# Antibody variants against a PH domain-containing protein

The target, a PH domain-containing protein: MAELTKEERKWLNDVQKVLNRCPSKRLGFATAGDRDITVYDSSFSDLIFIVLERERGDYIPTATKLGAVLGVIYFPSPVESTAG

The starting antibody Fv, numbered sequentially along each chain: VH: QVQLVESGGGVVRPGRSLRLSCAASGFTFSSYSMNWVRQAPGKGLEWVAYIYYQNDNKYYRDSVKGRFTISRDDSKNTLYLQMNSLRTEDTAVYYCARVEYKLDREGKPIVKMDVWGLGTTVTVSS VL: DIVMTQSPLSLSVTPGEPASISCRSSQSLVSSRGLSLLDWYLQKPGHSPQLLIYLASNRASGVPDRFSGSGSGTEYTLKISRVEAEDVGVYYCMQDFQATGTFGQGTKLEIK

Modelled complex:
């Protein structure tokens, strides 16, 4: 049975508190199953979808080519990407 | 000055081949997706083929699939259309056009063909 | 391919009078994000096509406000509230829904 340690529980709570203080809804977040969380300008979301659907492309490469990427957050381990 | 110039048109018999070229100048060609659009005599505009700005993704109208190949050489700032097995219905003026993807000032997406060449004429007749 | 059908194919309009052009698509042009991916272009005599309207209803930069677009799904309309001599040319609807974009047949606008 998987359980959080007390240190892990505290760490998750602290991360959640920081995330709750996000200063704007403009920040979008995307991952490709590595430690990177790509931060992008979500005002580009409709354009990103139009282009990737026309090009049969991927979200992050499309966002990058459109100039929508703002930054990257590194997670302590890979962020698994699950279809669906 | 942003410019597109097509060449390679001509008169050929059905079943033959032609290769069209589109020379680009005045902009960073490698950053733009490109179209071929044609216009038959007395008819409207007809989209033919599209290439993404890294020569990886190519799209064709159904009537030209398997016969036409779009390609690009970014080192020469040139777009190509290889036209094989030409038919009389392929007779048209062929334009190349630059595709721009952007946001308007209100953040709404725009997809547009913002720069067009003057065209090159292809005539397929017996 | 998506078939785009325009009507009328020709208009002759007295200057100062309104004009209306319709465009019907063989399938919905509404994207997964709820956007109507329908554009209007004008090809003036001797010129390349220029974008007038994008996303069914948005005027491109520099387009006078006498031009307006409306519609959703499979039916779209371009209206000119008061036609001027500079408006002559061929008007095309075009879908951006697929990479294999398609144009309507064109509507030729002339001044009486």
């Amino acid at each position: 049975m998987a359980e959080l340690t007390k240190e892990e529980r505290k760490w998750l709570n602290d991360v959640q508190k920081v995330l709750n203080r996000c200063p704007s809804k403009r920040l979008g977040f995307a991952t490709a199953g590595d430690r990177d969380i790509t931060v992008y300008d979500s005002s580009f979301s409709d354009l990103i979808f139009i282009v990737l659907e026309r090009e049969r492309g991927d979200y992050i490469p499309t966002a990058t080519k459109l100039g929508a990427v703002l930054g990257v957050i590194y997670f302590p381990s890979p962020v698994e990407s699950t279809a669906g | 000055q942003v410019q597109l110039v097509e060449s390679g048109g001509g008169v050929v018999r059905p079943g033959r081949s032609l290769r069209l070229s589109c020379a680009a100048s005045g902009f960073t060609f490698s950053s733009y997706s490109m179209n071929w659009v044609r216009q038959a005599p007395g008819k409207g505009l007809e989209w033919v083929a599209y290439i993404y700005y890294q020569n990886d993704n190519k799209y064709y109208r159904d009537s030209v699939k398997g016969r036409f190949t779009i390609s690009r050489d970014d080192s020469k700032n040139t777009l190509y259309l290889q036209m094989n097995s030409l038919r009389t219905e392929d007779t048209a003026v062929y334009y190349c056009a630059r595709v721009e993807y952007k946001l308007d000032r209100e953040g709404k997406p725009i997809v547009k063909m913002d720069v067009w060449g003057l065209g090159t004429t292809v005539t397929v007749s017996s | 391919d998506i078939v785009m059908t325009q009507s009328p194919l020709s208009l002759s309009v007295t200057p100062g009078e309104p004009a209306s052009i319709s465009c019907r698509s063989s399938q919905s042009l509404v994207s997964s994000r709820g956007l109507s991916l329908l554009d209007w272009y004008l090809q003036k005599p001797g010129h390349s096509p220029q974008l007038l309207i994008y996303l069914a209803s948005n005027r491109a930069s520099g387009v006078p406000d006498r031009f307006s677009g409306s519609g959703s799904g499979t039916e779209y309309t371009l209206k000119i509230s008061r036609v001027e001599a500079e408006d002559v040319g061929v008007y095309y609807c075009m879908q951006d829904f697929q990479a294999t974009g398609t144009f309507g047949q064109g509507t030729k606008l002339e001044i009486k």

All structures and changes in binding described here are predictions, not measurements.

## The helical face and its edges

What follows from phenylalanine in place of heavy-chain Tyr53, which rests against target Lys65, and tyrosine in place of light-chain Leu35, which lies against target Asp46? Predicted affinity is higher, and this variant becomes the reference, the design that subsequent trials build on and are compared with. Phe53 keeps the lysine contact, while Tyr35 hydrogen-bonds to target Asp46 and reaches Ile50. A hydroxyl-bearing ring plausibly suits this half-polar, half-greasy patch, though neither change is tested alone.

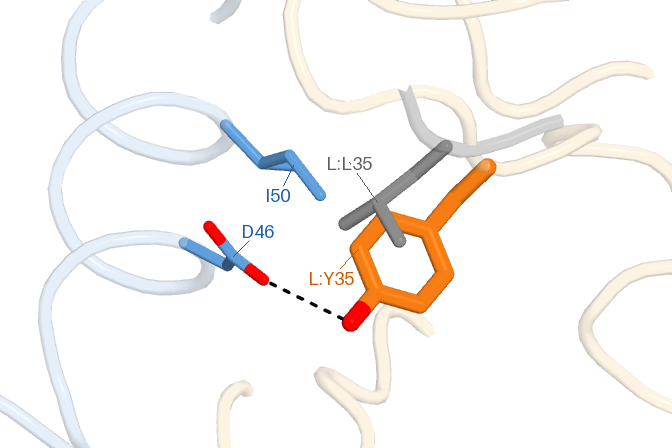
Tyrosine (orange) replaces light-chain Leu35 (gray), with target Asp46 and Ile50 in blue. Throughout, dashed lines are the polar contacts of just the one model drawn; the text follows the consensus of the predictions, so the two can differ.

What about threonine in place of heavy-chain Tyr101 and methionine in place of light-chain Arg33? The tyrosine touches target Val51 and Leu66 and hydrogen-bonds to Arg54 and Glu55; the arginine meets target Ser45 and Phe49 and salt-bridges Asp46. The pair is inferior to the reference by the score. Thr101 retains only target Val51, and Met33 packs without polar bonds, so lost hydrogen bonding is a likely cause.

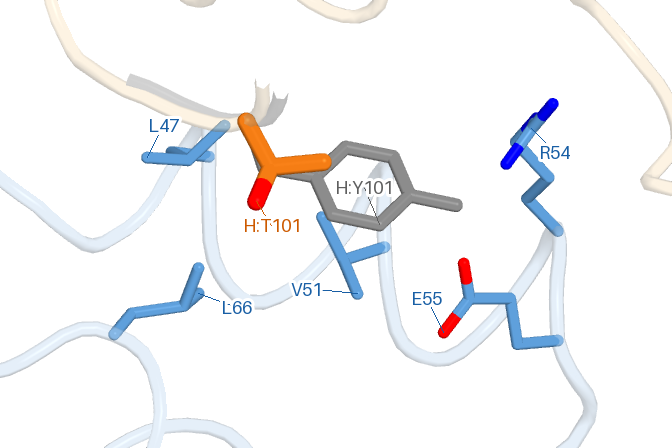
Threonine replaces heavy-chain Tyr101, shown with target Val51, Arg54, Glu55 and Leu66.

How does the design respond to glutamate in place of heavy-chain Asn57, which hydrogen-bonds to the target's Glu55 backbone, and glutamine in place of light-chain Ser31, which grazes target Ile50? Predicted affinity is about the same, and the reference stays. Gln31 contacts target Ile50 and bonds to Glu53, while Glu57 gives up the backbone bond. Gains and losses may cancel.

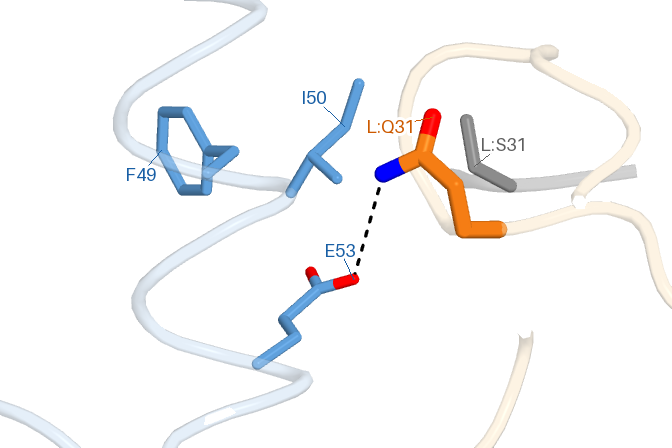
Glutamine replaces light-chain Ser31 near target Phe49, Ile50 and Glu53.

What happens with valine in place of heavy-chain Leu103, tyrosine in place of light-chain Arg33 and lysine in place of light-chain Leu37? On the target, the first leucine covers Phe44 and Leu47, the arginine engages Ser45, Asp46 and Phe49, and the second leucine meets Ile50. The trio is predicted to diminish binding greatly. No reliable pose emerges, so the new contacts are unknown. Shortening one hydrophobic side chain and charging another could both be costly on this nonpolar surface.

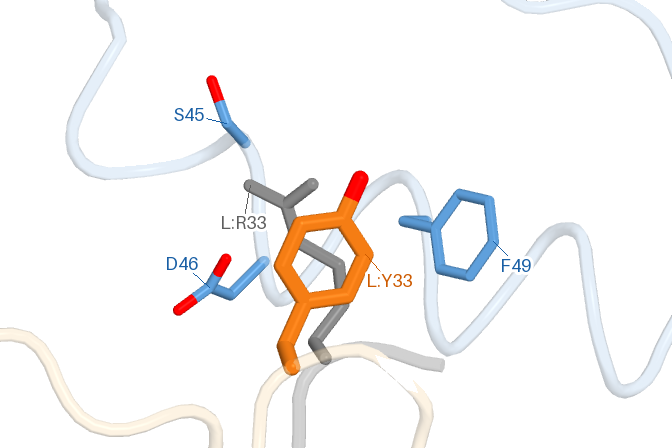
Tyrosine replaces light-chain Arg33, shown with target Ser45, Asp46 and Phe49.

## Around target Arg54 and Glu55

What comes of glycine in place of heavy-chain Lys102, which only brushes target Leu47, and phenylalanine in place of light-chain Asp96, whose backbone bonds to target Arg54? This variant is superior by the score and becomes the reference. Phe96 keeps the backbone bond and packs against the arginine, which also gains a hydrogen bond from heavy-chain Tyr50. Aromatic rings often pair well with arginine, though Gly102, still scarcely in contact, may contribute through loop shape.

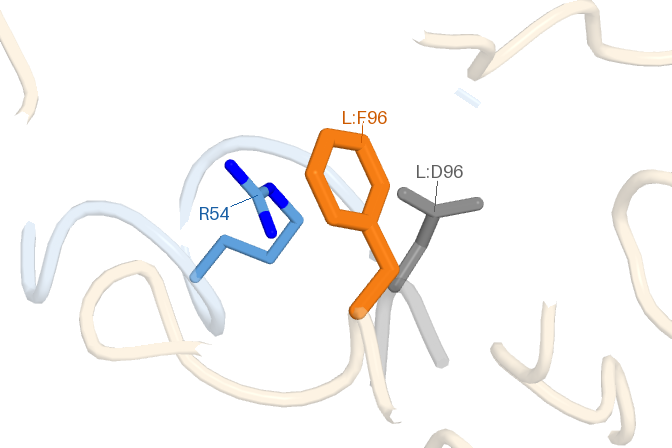
Phenylalanine replaces light-chain Asp96 beside target Arg54.

Heavy-chain Gly102 and light-chain Ala99 hardly reach target Leu47 and Arg54, respectively: what of serine in place of Gly102 and glycine in place of Ala99? Predicted affinity is far lower. Ser102 remains marginal and the Gly99 backbone bonds to target Arg54, while heavy-chain Tyr52 and Tyr59 each lose an interaction. These contacts do not explain so large a drop; altered loop conformation or flexibility might.

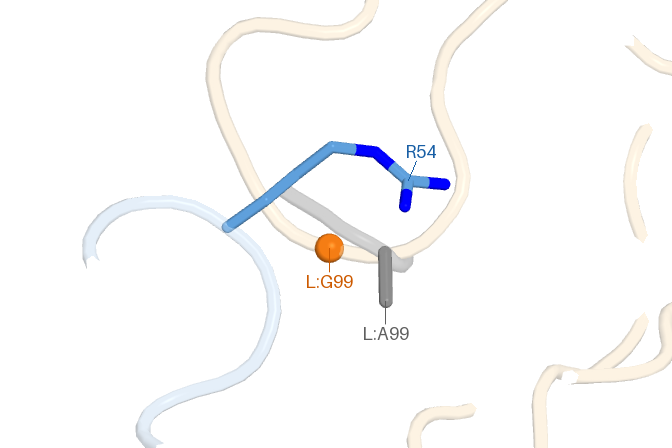
Glycine replaces light-chain Ala99 next to target Arg54.

What is the effect of phenylalanine in place of heavy-chain Tyr52, which touches target Val51, Glu55 and Lys65, with leucine in place of heavy-chain Val99, which has no lasting contact? The variant is level by the score, and neither change is kept. Phe52 touches the same three residues, suggesting that the hydroxyl adds little, and Leu99 only skims target Arg54.

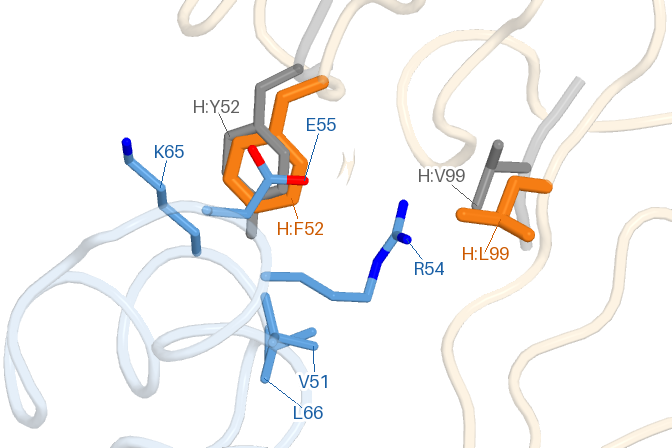
Phenylalanine and leucine replace heavy-chain Tyr52 and Val99, with target Val51, Arg54, Glu55 and Lys65.

And histidine in place of that same heavy-chain Tyr52, with isoleucine in place of light-chain Ser31, at the fringe of target Ile50 and Glu53? The result is far inferior by the score. His52 bonds to target Glu55 but leaves Val51 and Lys65. Ile31 settles against target Ile50, while light-chain Ser32 loses both hydrogen bonds to target Glu53. That loss, or a poorly accommodated polar ring, could be responsible.

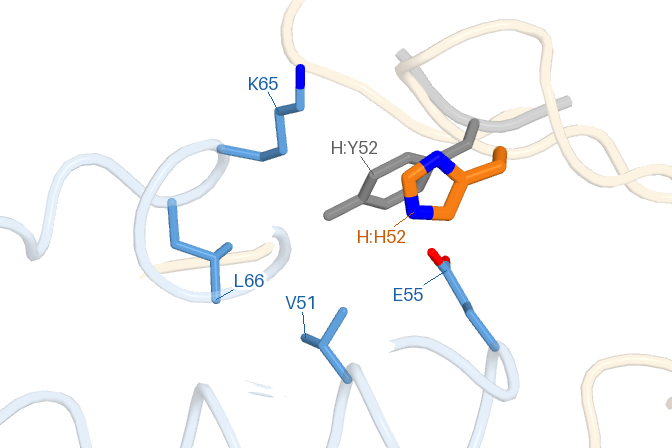
Histidine replaces heavy-chain Tyr52, shown with target Val51, Glu55, Lys65 and Leu66.

How do glutamine in place of heavy-chain Tyr101 and isoleucine in place of heavy-chain Pro109 fare? The tyrosine engages target Val51, Arg54 and Glu55, and the proline lies on target Asp46 and Ile50. Together the changes are predicted to diminish binding. Gln101 keeps only the bond to target Arg54, and Ile109 trades target Ile50 for Leu47. A flexible amide probably cannot supply both the packing and the bonding of tyrosine.

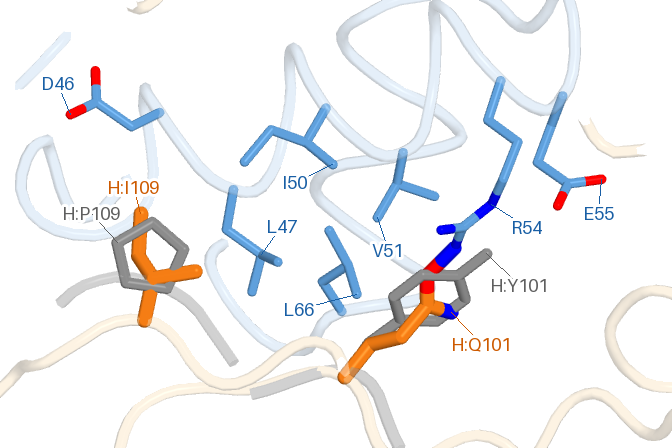
Glutamine and isoleucine replace heavy-chain Tyr101 and Pro109, with target Asp46, Leu47, Ile50, Val51, Arg54 and Glu55.

What results from aspartate in place of heavy-chain Gln54, which leans on target Lys65, and glycine in place of light-chain Ala99, which grazes target Arg54? Predicted affinity is lower. Asp54 salt-bridges the lysine and Gly99 bonds backbone to backbone with the arginine, but the arginine loses hydrogen bonds to heavy-chain Tyr50 and light-chain Phe96. Both trials containing Gly99 fall behind, so it may loosen its loop unfavorably.

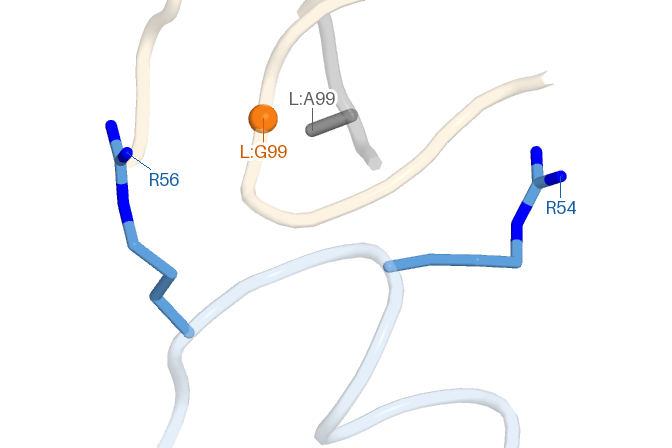
Glycine replaces light-chain Ala99 near target Arg54 and Arg56, with the old binder overlaid on the new pose.

## The target's Arg56 loop and flanking helices

What about alanine in place of heavy-chain Tyr52, with lysine in place of both light-chain Arg33 and Gln98? The tyrosine touches target Val51, Glu55 and Lys65; the arginine engages target Ser45, Asp46 and Phe49; the glutamine's backbone bonds to target Arg54. The set is predicted to boost binding and becomes the reference.

Ala52 touches only target Glu55, Lys33 packs without the former salt bridge, and Lys98 preserves the backbone bond. Heavy-chain Ser33, Phe53 and Gln54 gain contacts with target Glu55, Leu66 and the Arg56 backbone, respectively. Removing the ring may let these neighbors approach, although no single change can be credited.

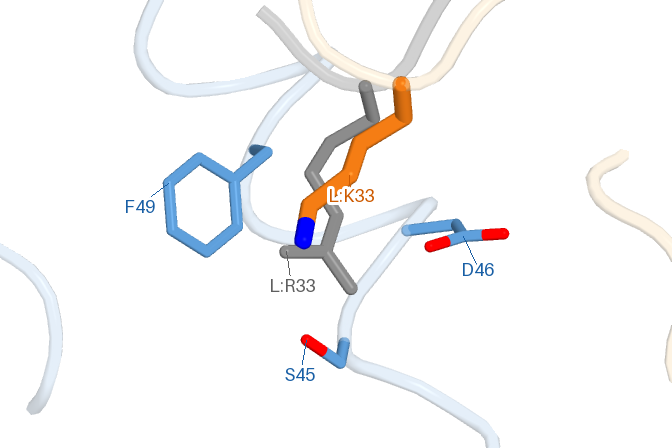
Lysine replaces light-chain Arg33 beside target Ser45, Asp46 and Phe49.

What follows from aspartate in place of heavy-chain Tyr59, leucine in place of heavy-chain Tyr101 and aspartate in place of light-chain Phe97? Tyr59 holds target Glu55 and Arg56, Tyr101 spans target Leu47, Val51, Arg54, Glu55 and Leu66, and Phe97 brushes target Arg54. By the score, this variant is inferior. Asp59 salt-bridges target Arg56, Asp97 stays peripheral, and Leu101 retains only target Val51. The new charge pair apparently cannot make up for the tyrosines' lost contacts.

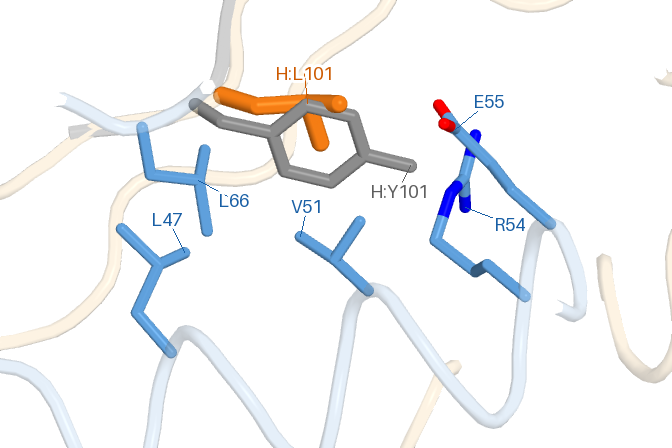
Leucine replaces heavy-chain Tyr101, with target Leu47, Val51, Arg54, Glu55 and Leu66.

How does the reference take serine in place of heavy-chain Gln54, aspartate in place of heavy-chain Asn57 and tryptophan in place of light-chain Phe96? The amides bond to the target backbone at Arg56 and Glu55, respectively, Gln54 also touches target Lys65, and the ring lies against target Arg54. Predicted affinity is lower. Ser54 bonds to target Glu55, Asp57 salt-bridges target Arg56, and Trp96 keeps the phenylalanine's contacts. The original backbone bonds may be worth more than their replacements, or tryptophan may fit less well.

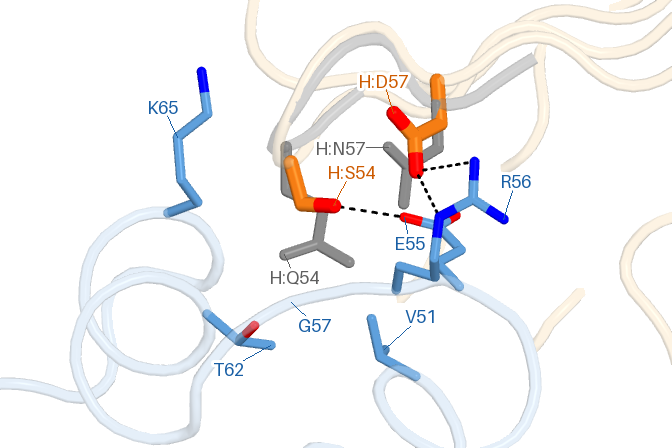
Serine and aspartate replace heavy-chain Gln54 and Asn57 near target Glu55, Arg56 and Lys65.

What happens with tyrosine back in place of heavy-chain Ala52, which touches target Glu55, and lysine in place of light-chain Ser32, which hydrogen-bonds to target Glu53? The pair is predicted to diminish binding. Tyr52 regains target Val51 and Lys65, but heavy-chain Ser33, Tyr50 and Gln54 lose hydrogen bonds as others form nearby. Lys32 keeps the backbone bond to target Glu53 but not the side-chain one. Crowding by the ring and loss of the serine hydroxyl are both plausible causes.

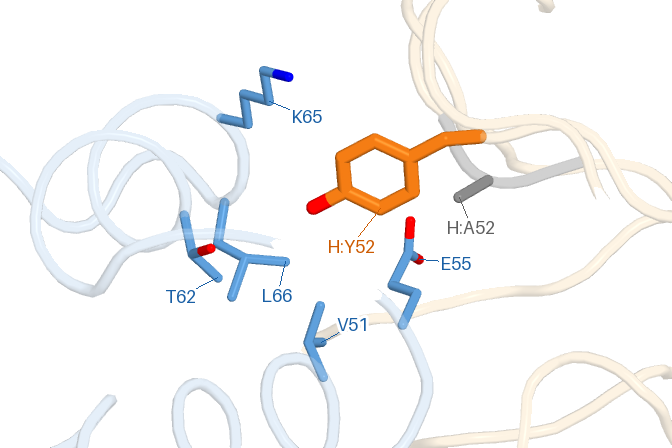
Tyrosine replaces heavy-chain Ala52 near target Val51, Glu55 and Lys65.

What of glutamine in place of heavy-chain Asn57, bonded to the target's Glu55 backbone, and valine in place of heavy-chain Gly102, just within reach of target Leu47? The variant is inferior by the score. Gln57 rests on target Arg56, and neither it nor heavy-chain Tyr59 keeps a bond to the target's Glu55 backbone. Val102 adds no contact. Since the earlier Glu57 variant loses the asparagine's bond without a net penalty, valine restricting the loop is a reasonable suspect.

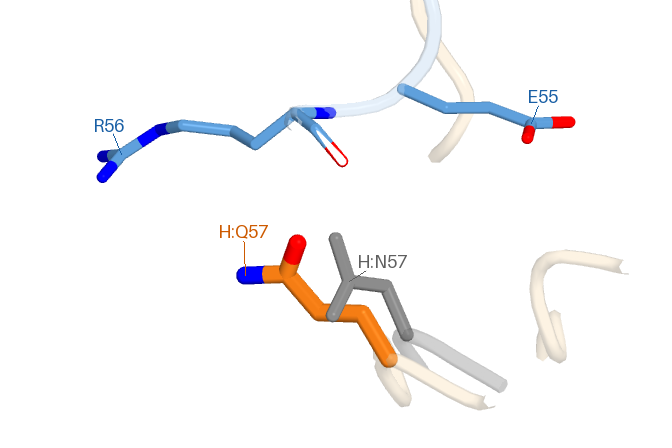
Glutamine replaces heavy-chain Asn57 beside target Glu55 and Arg56.

## The whole interface

The best design is the reference carrying heavy-chain Ala52, Phe53 and Gly102 with light-chain Lys33, Tyr35, Phe96 and Lys98. Its predicted affinity is far higher than the starting design's, and its interface is modelled with moderate confidence.

Its sequence: VH: QVQLVESGGGVVRPGRSLRLSCAASGFTFSSYSMNWVRQAPGKGLEWVAYIAFQNDNKYYRDSVKGRFTISRDDSKNTLYLQMNSLRTEDTAVYYCARVEYGLDREGKPIVKMDVWGLGTTVTVSS VL: DIVMTQSPLSLSVTPGEPASISCRSSQSLVSSKGYSLLDWYLQKPGHSPQLLIYLASNRASGVPDRFSGSGSGTEYTLKISRVEAEDVGVYYCMQFFKATGTFGQGTKLEIK

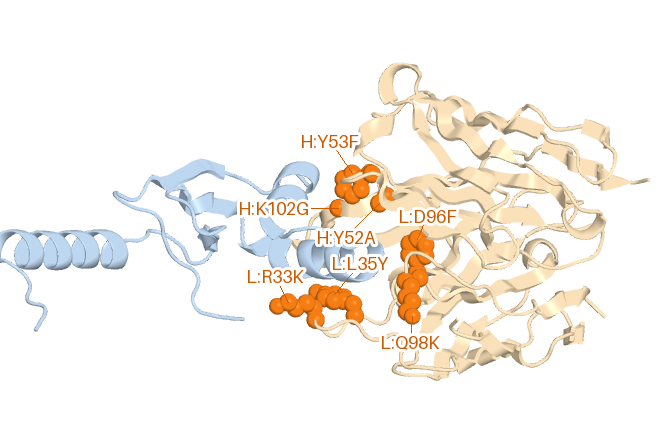
The final complex shows the target in pale blue, the binder in pale orange and side chains that differ from the start as orange spheres.

The predictions favor aromatic rings and hydrogen bonds around target Arg54, Glu55 and Arg56, supplied by heavy-chain Tyr50, Tyr59 and Tyr101 and light-chain Phe96. The case for Tyr101 is the most consistent, as every variant replacing it falls behind. Nearby, they favor small residues at heavy-chain 52 and 102, and amides at heavy-chain 54 and 57 that reach the target backbone.

Along the helical face, they favor hydrophobic heavy-chain Leu103 and Pro109 against target Phe44, Leu47 and Ile50, with hydroxyls from light-chain Tyr35 and Ser32 meeting target Asp46 and Glu53.

They argue against glycine at light-chain 99, histidine at heavy-chain 52, a charge at light-chain 37, and trading existing contacts for salt bridges to target Arg56 or Lys65. Because every trial combines changes, each preference for a single position remains an inference.